Researcher: The target is a UTRA domain-containing protein from Enterobacteriaceae.

Target sequence: QTLAPLIAVTPSTELYRITGWGALEGHKVFYHETYINLEVAPGFIEQLENHSFSSVWEKCYQKETVVKKLIFKPVRMPGDISKYLGGSAGMPAILIEKHRADQQGNIVQIDIEYWRF

Starting minibinder: GLDLDDLTIEVDFNDDDMEVILRVGDNKVRVTIPKSEFKKLSKDLFGDFSFDFSVEFEGDGDNKEELLSVFLRFLRFLIVIILLFDDDDFEFDR

The predicted pose of the binder on its target:
Amino acid sequence: QTLAPLIAVTPSTELYRITGWGALEGHKVFYHETYINLEVAPGFIEQLENHSFSSVWEKCYQKETVVKKLIFKPVRMPGDISKYLGGSAGMPAILIEKHRADQQGNIVQIDIEYWRF
Amino acid sequence: GLDLDDLTIEVDFNDDDMEVILRVGDNKVRVTIPKSEFKKLSKDLFGDFSFDFSVEFEGDGDNKEELLSVFLRFLRFLIVIILLFDDDDFEFDR
Repeated sequence: QTLAPLIAVTPSTELYRITGWGALEGHKVFYHETYINLEVAPGFIEQLENHSFSSVWEKCYQKETVVKKLIFKPVRMPGDISKYLGGSAGMPAILIEKHRADQQGNIVQIDIEYWRF
Repeated sequence: GLDLDDLTIEVDFNDDDMEVILRVGDNKVRVTIPKSEFKKLSKDLFGDFSFDFSVEFEGDGDNKEELLSVFLRFLRFLIVIILLFDDDDFEFDR
């Protein structure tokens, strides 16, 4: 999927993609991708060694960020993500897309999450 | 009932309210919840919800009550997501 128009600014805008997973009680339950506009936040990734995402925005870029929109869709888990989580391709999942904005309402971060159930 | 494979739920966080828009096919429900009412919901996730909200519906009128029922079941999950996944809930391996 193409997220550059959603985060940004121009089609040529560089995006930084950060991926991971979360667990509950020792079981992986979701996979996430987080997209950051590097033109707005050069050096964002280096700051994550010492700060959370929201803390980087606030402390390093002087931006109080809020979630402006959530989008929920029932989907089938993509095969590569289900392998990552230890499940079956096509298993039921909830896709959550989260749009995070700065004080001016500009979208500075988008999170894409696949939750297994 | 409704074909939930086509369900999409959008939540917009505005200054004074939260709008929840549920779509299944040509049916659409927009629920507007004032922020003051949302605070009441967060105090009792498993109790009966008693709050004021407004509803707009488009589509086949026979589906309005079914789609509102979907909203009410979804509402508890939405509150859990909002309350449990603050700014820092995804700091795992990159």

Modeller: All structures and outcomes here are computed predictions, unchecked by experiment.

Researcher: Do E10W, I82F and F92I hurt the binder's binding?

Modeller: Yes, predicted binding falls sharply. In the starting binder, Glu10 rests on target Ile71, Ile82 grazes target Leu70, and loop residue Phe92 lies against target Trp21 and Gly22. The candidate has no reliable pose, so the damage cannot be traced.

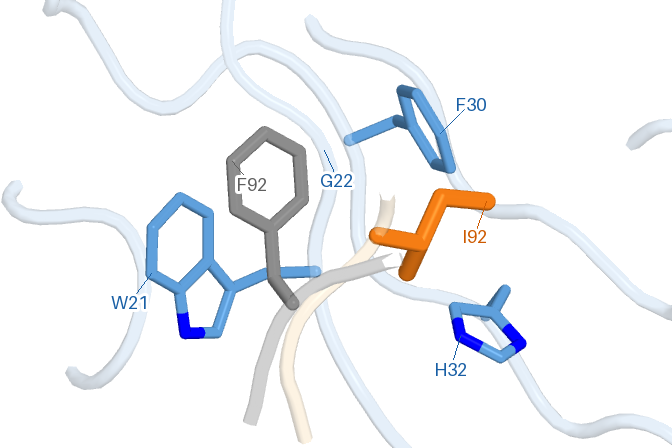
F92I near target Trp21 and Gly22, with the old side chain gray, the new one orange and target residues blue. Throughout, dashed lines are the polar contacts of just the one model drawn; only those that persist from model to model count as bonds in the text.

Researcher: Do D5S, L7E and D12S make it a weaker binder?

Modeller: Yes, far weaker in the prediction, with no dependable pose. Binder Asp5 skims target Pro74, Leu7 packs against it, and Asp12 forms a salt bridge with target Lys69. Charging a hydrophobic contact and removing an ion pair could both be costly.

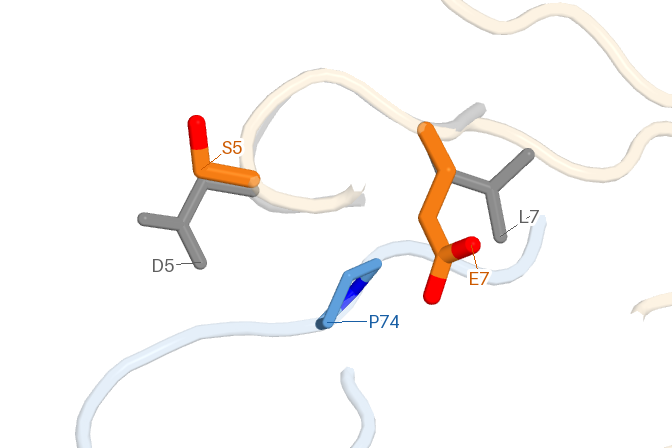
L7E and D5S near target Pro74.

Researcher: F74M, F77W and E91D: good idea or bad idea?

Modeller: Bad idea; predicted binding drops. On the binder's second helix, position 74 loses target Phe72, while Trp77 keeps target Phe117 but trades Phe72 for Ile94 and Trp115. Weaker cover of Phe72 may be responsible. Binder position 91 stays out of contact.

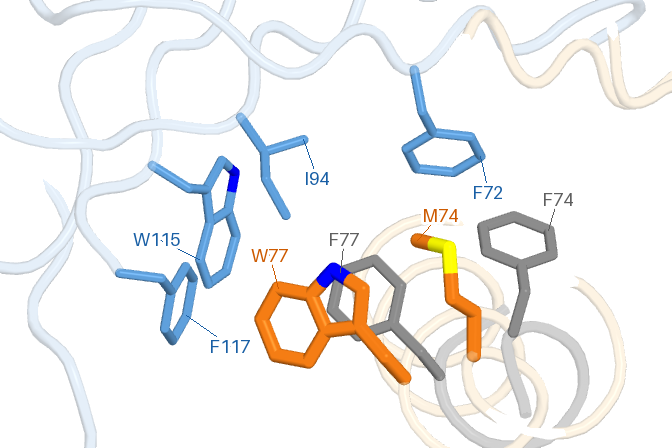
F77W and F74M with target Phe72, Ile94, Trp115 and Phe117.

Researcher: Are L4W, F74Q and E91M tolerated without loss of affinity?

Modeller: No, affinity is predicted to fall. Binder position 4 still only brushes target Pro74, and 91 remains unengaged. Polar Gln74 gives up the aromatic packing on target Phe72, a plausible cause.

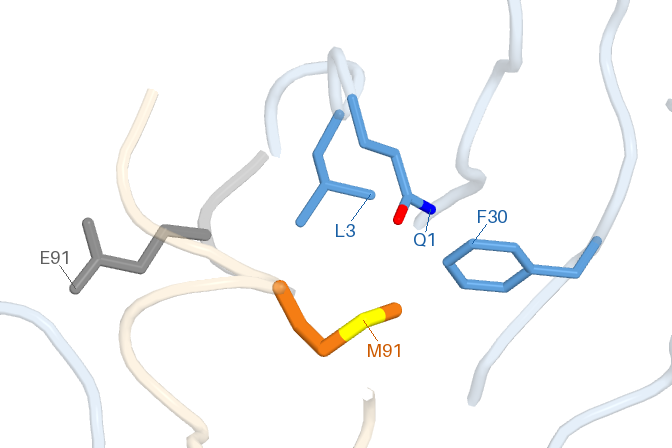
E91M near target Gln1, Leu3 and Phe30, with the old binder laid onto the new pose.

Researcher: Were the binder to carry F13V and D93F, how would it fare?

Modeller: Likely on par with the current lead, which is still the starting design. Binder Val13 loses the ring's packing on target Val67 and Leu70 but keeps its contact and backbone hydrogen bond with Lys68. Binder Val11 picks up Leu70, perhaps compensating. Position 93 loses only a glancing contact around target Gly20.

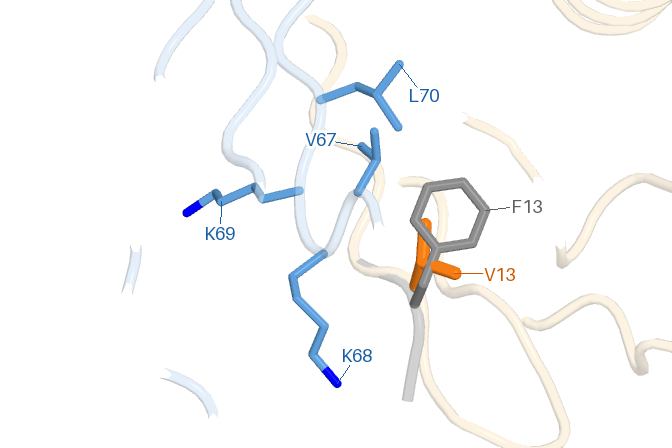
F13V beside target Val67, Lys68 and Leu70.

Researcher: Do F77G and F85V hurt binding?

Modeller: Yes, the prediction is weaker. Binder Gly77 has no side chain to reach target Phe72 and Phe117, and glycine tends to destabilize helices. Binder position 85 also leaves target Trp115 for Leu70 and Lys98.

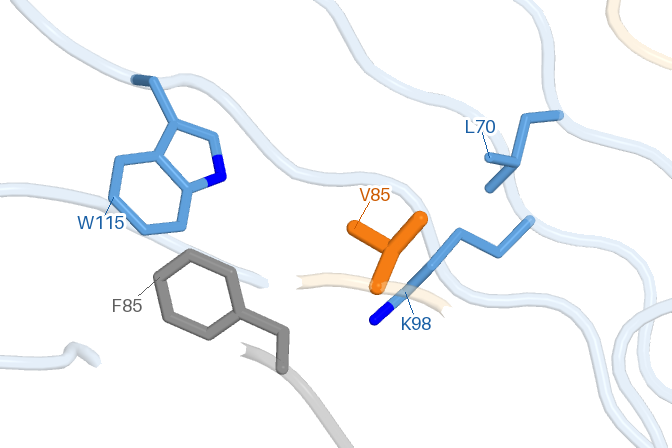
F85V with target Leu70, Lys98 and Trp115.

Researcher: Do F13Y and F92T make the binder weaker?

Modeller: Yes, weaker as modelled. Binder Tyr13 preserves the phenylalanine's contacts, whereas small, polar Thr92 lets go of target Trp21 and Gly22. That suggests the loop is responsible, though the added hydroxyl is not tested alone.

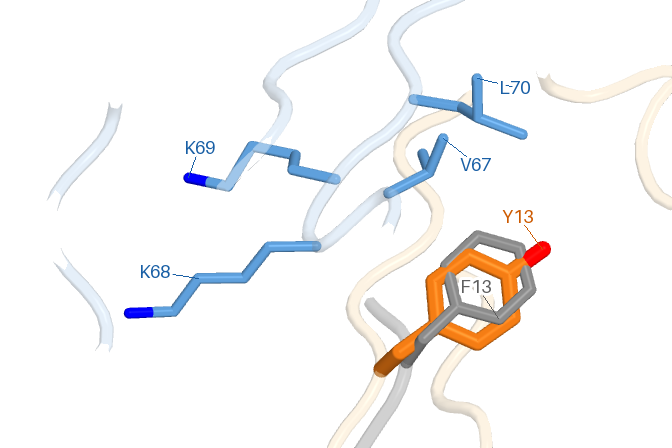
F13Y beside target Val67, Lys68 and Leu70.

Researcher: Are F74I and I82Y a good idea for binding?

Modeller: No, expected affinity drops. Binder Ile74 fails to hold target Phe72, as methionine and glutamine do, and Tyr82 loses the light touch on target Leu70. Hydrophobicity alone seems insufficient to maintain either contact.

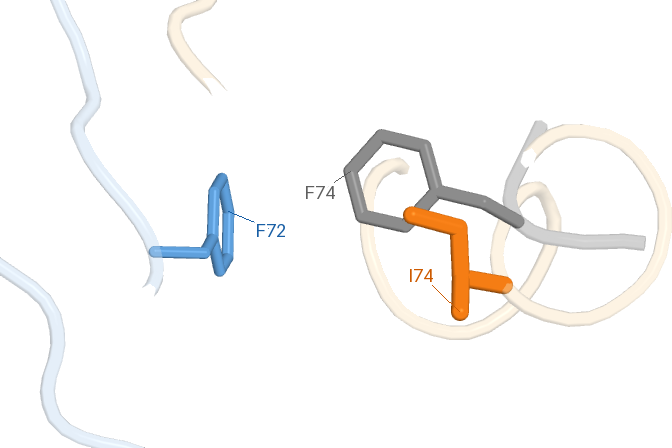
F74I near target Phe72.

Researcher: Are E10Q, F77P and L78V tolerated?

Modeller: No, they cost predicted affinity. Binder Gln10 adds packing on target Lys69 to that on Ile71, and Val78 retains target Phe72. However, Pro77 loses target Phe72 and Phe117 and may distort the helix. Binder Asp12's salt bridge also disappears.

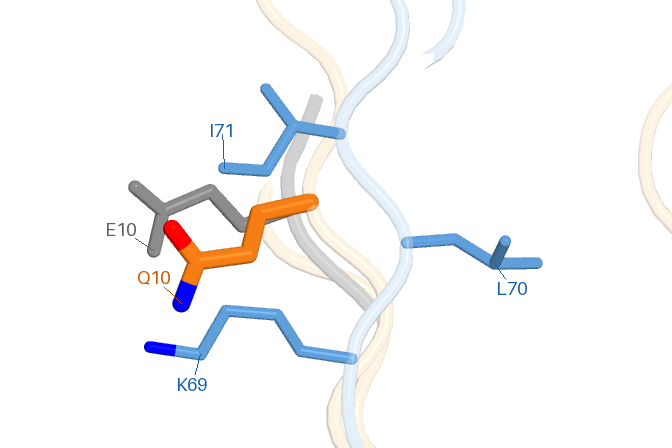
E10Q beside target Lys69 and Ile71.

Researcher: How would a candidate with F74Y and F90E compare with the current lead?

Modeller: Probably about level. The pose shifts, binder Tyr74 exchanges target Phe72 for faint contact with Pro74 and Ile94, and binder position 90 releases target Phe30 and Glu113. The contacts don't explain why this costs so little, but neither phenylalanine appears indispensable.

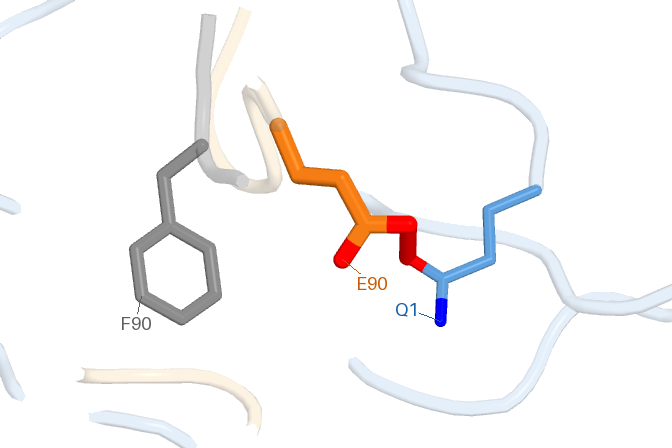
F90E near target Gln1, with the old binder laid onto the new pose.

Researcher: Do I81Y and D93F hurt binding?

Modeller: No, they help greatly in the prediction, and this candidate becomes the current lead. On the binder's second helix, Ile81 packs only on target Phe72. In a shifted pose, Tyr81 lies against target Leu70, Ile96, Lys98 and Trp115 and hydrogen-bonds to Lys98 and Glu113. Tyrosine suits such a mixed site, offering a ring to the hydrophobic residues and a hydroxyl to the charged ones. Binder Glu10 also gains a salt bridge with target Lys69. Binder Phe93 makes no lasting contact, so I infer that Tyr81 matters most, although it is not isolated.

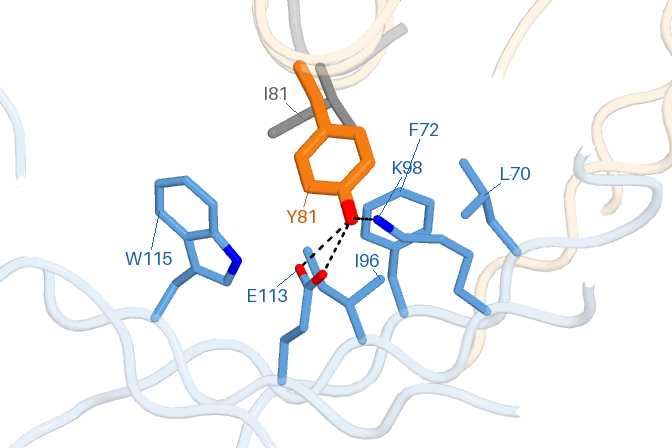
I81Y among target Leu70, Phe72, Ile96, Lys98, Glu113 and Trp115.

Researcher: Do I9V, F77V and L78V weaken this new lead?

Modeller: No, predicted binding is stronger, and all three are carried forward into the current lead. Binder Val9 loses side-chain packing on target Phe72 but keeps the backbone hydrogen bond. Val77 and Val78 both retain that ring, with position 77 exchanging target Ile94 and Ile96 for Phe117. Binder Tyr81 now reaches target Phe72 too, while binder Phe74 moves to target Pro74. Smaller side chains may let the helix settle around the tyrosine, but no single substitution can be credited.

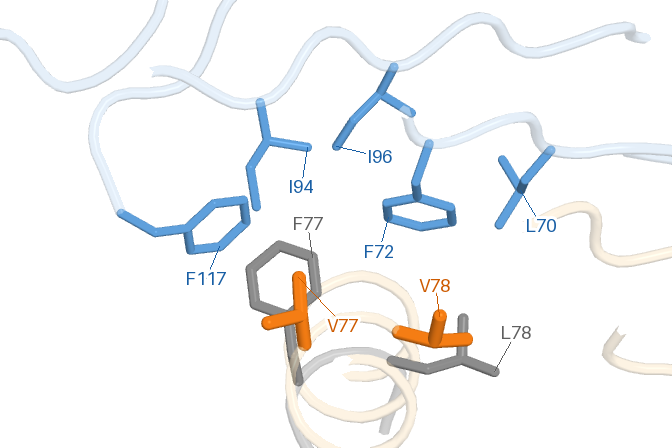
F77V and L78V with target Phe72, Ile94, Ile96 and Phe117.

Researcher: E10V with R94N: good or bad for binding?

Modeller: Neither, really; predicted binding holds steady and the lead stays. Binder Val10 gives up the salt bridge to target Lys69 but still packs there and adds Ile71, possibly an even trade. Binder position 94 stays off the interface.

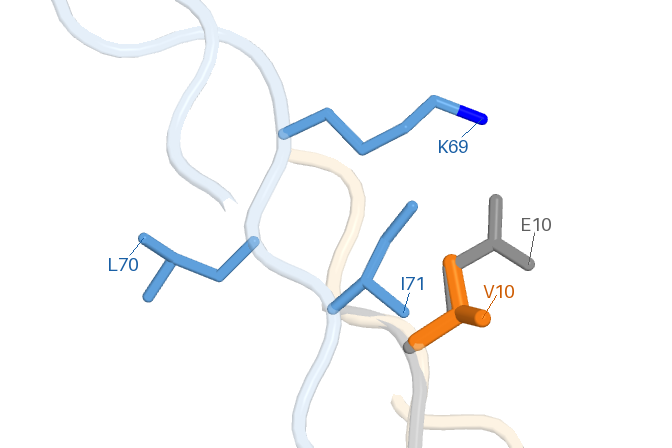
E10V beside target Lys69 and Ile71.

Researcher: Can the lead take L7A, F13V and N63E without losing affinity?

Modeller: No, modelled affinity declines. Binder Ala7 still touches target Pro74, Val13 again sheds target Val67 and Leu70, and position 63 remains unengaged. Binder Asp12 loses its salt bridge, though Asp15 gains one with target Lys68. Since F13V is tolerated in an earlier candidate, trimming both ends of the strand together may be the problem.

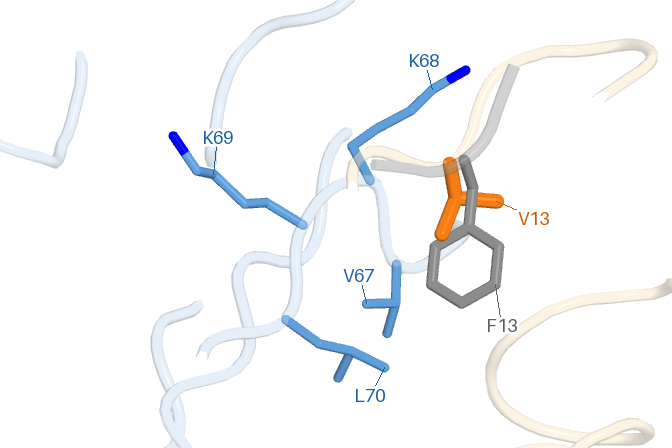
F13V beside target Val67, Lys68 and Leu70.

Researcher: Were the lead to carry D44L and F92P, how would it fare?

Modeller: Likely much the same. Neither binder position holds the target before or after, Phe92 having already left its original contacts. Binder Asp89 loses its hydrogen bond to target Val67 and salt bridge to Lys98, apparently at little cost.

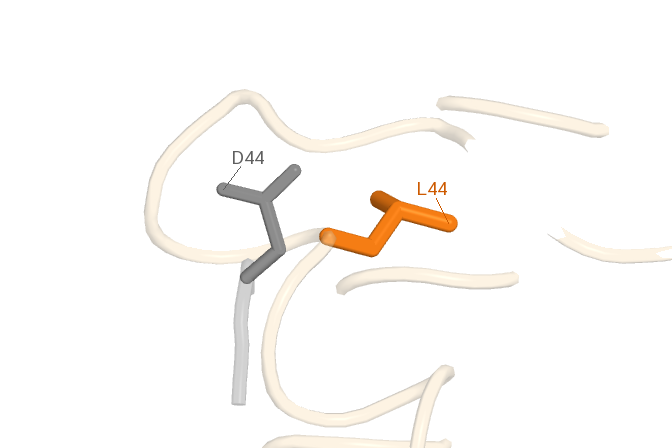
D44L, with no target residue close enough to draw.

Researcher: Do D5E and L7A hurt binding?

Modeller: No, predicted binding is essentially unchanged. The longer binder Glu5 reaches a salt bridge with target Arg76 that Asp5 lacks, while Ala7 stays on target Pro74. Binder Thr8 loses target Lys73, so gains and losses may cancel.

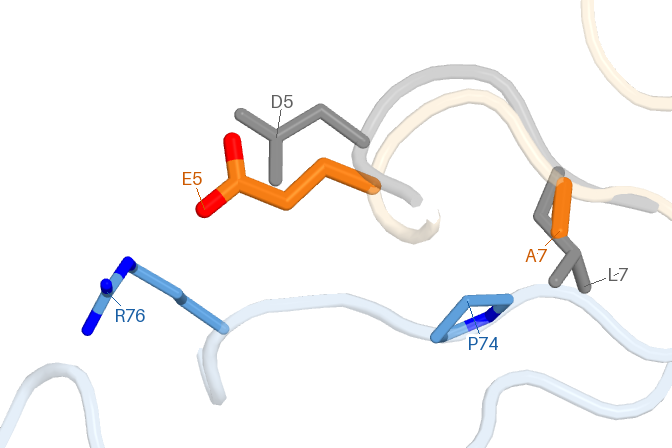
L7A and D5E near target Pro74 and Arg76.

Researcher: Do I82V and F92P make the binder weaker?

Modeller: Yes, weaker by prediction. Binder position 82 still just grazes target Leu70, and 92 remains detached. Yet binder Leu84, Asp89 and Glu91 lose contacts with target Trp115, Val67 and Val66, respectively. As F92P is tolerated alongside D44L, Ile82 may help position the helix end.

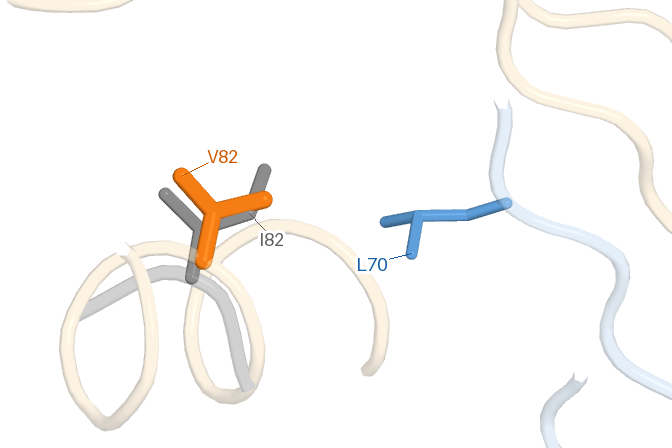
I82V near target Leu70.

Researcher: V11Y and F13K: good idea or bad idea?

Modeller: Bad idea; predicted binding collapses, with no trustworthy pose. Binder Val11 and Phe13 both pack on target Leu70 and form backbone hydrogen bonds to Leu70 and Lys68, respectively. Tyrosine may crowd this pairing, while lysine brings positive charge near target Lys68 and Lys69.

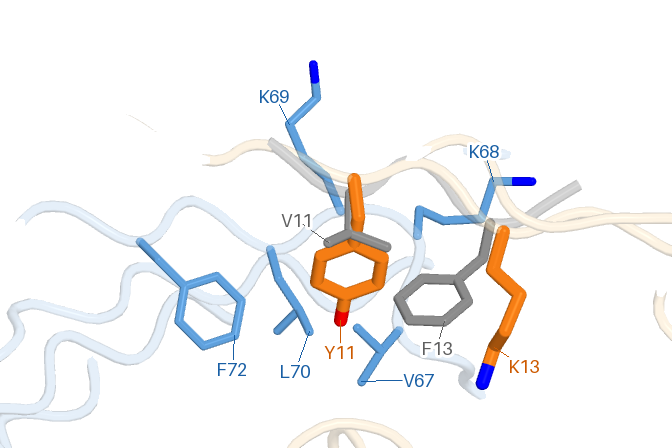
V11Y and F13K along target Val67 to Leu70 and Phe72, with the variant laid onto the earlier design's pose.

Researcher: Which design is best overall?

Modeller: The one combining I81Y and D93F with I9V, F77V and L78V. It is predicted to bind far better than the start, with a confidently modelled interface.

Final sequence: GLDLDDLTVEVDFNDDDMEVILRVGDNKVRVTIPKSEFKKLSKDLFGDFSFDFSVEFEGDGDNKEELLSVFLRFLRVVIVYILLFDDDDFEFFR

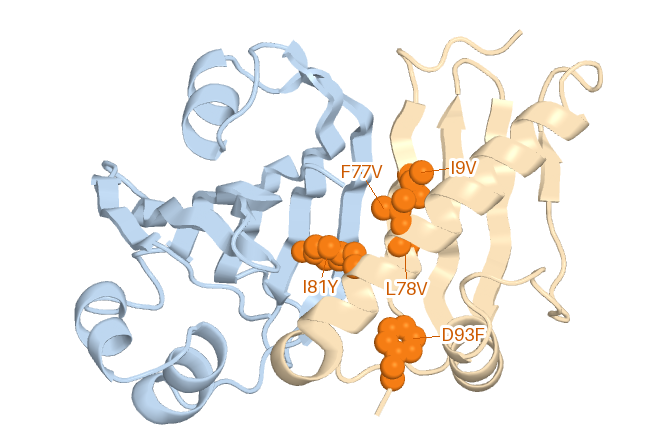
The final complex, with the target pale blue, the binder pale orange and side chains that differ from the start as orange spheres.

Researcher: What does this target want from a binder?

Modeller: The predictions favor a strand paired with the target's own, with binder positions 9, 11 and 13 making backbone hydrogen bonds to target Phe72, Leu70 and Lys68. Valine suits 9 and 11, and phenylalanine gives broad packing at 13. Binder Leu7 covers target Pro74, and acidic residues at 10 and 12 complement target Lys69, although valine also serves at 10.

On the binder's helix, they favor tyrosine at 81, spanning the hydrophobic patch and reaching target Lys98 and Glu113. Alongside it, valines at 77 and 78 cover target Phe72, binder Phe74 meets target Pro74, and binder Leu84 and Phe85 lie on target Trp115. Isoleucine is worth keeping at 82.

Because the substitutions come in groups, the warnings are tentative. The predictions discourage glycine, proline or tryptophan at binder position 77, non-aromatic residues at 74, charge at 7 combined with loss of Asp12, and bulk at 11 combined with positive charge at 13.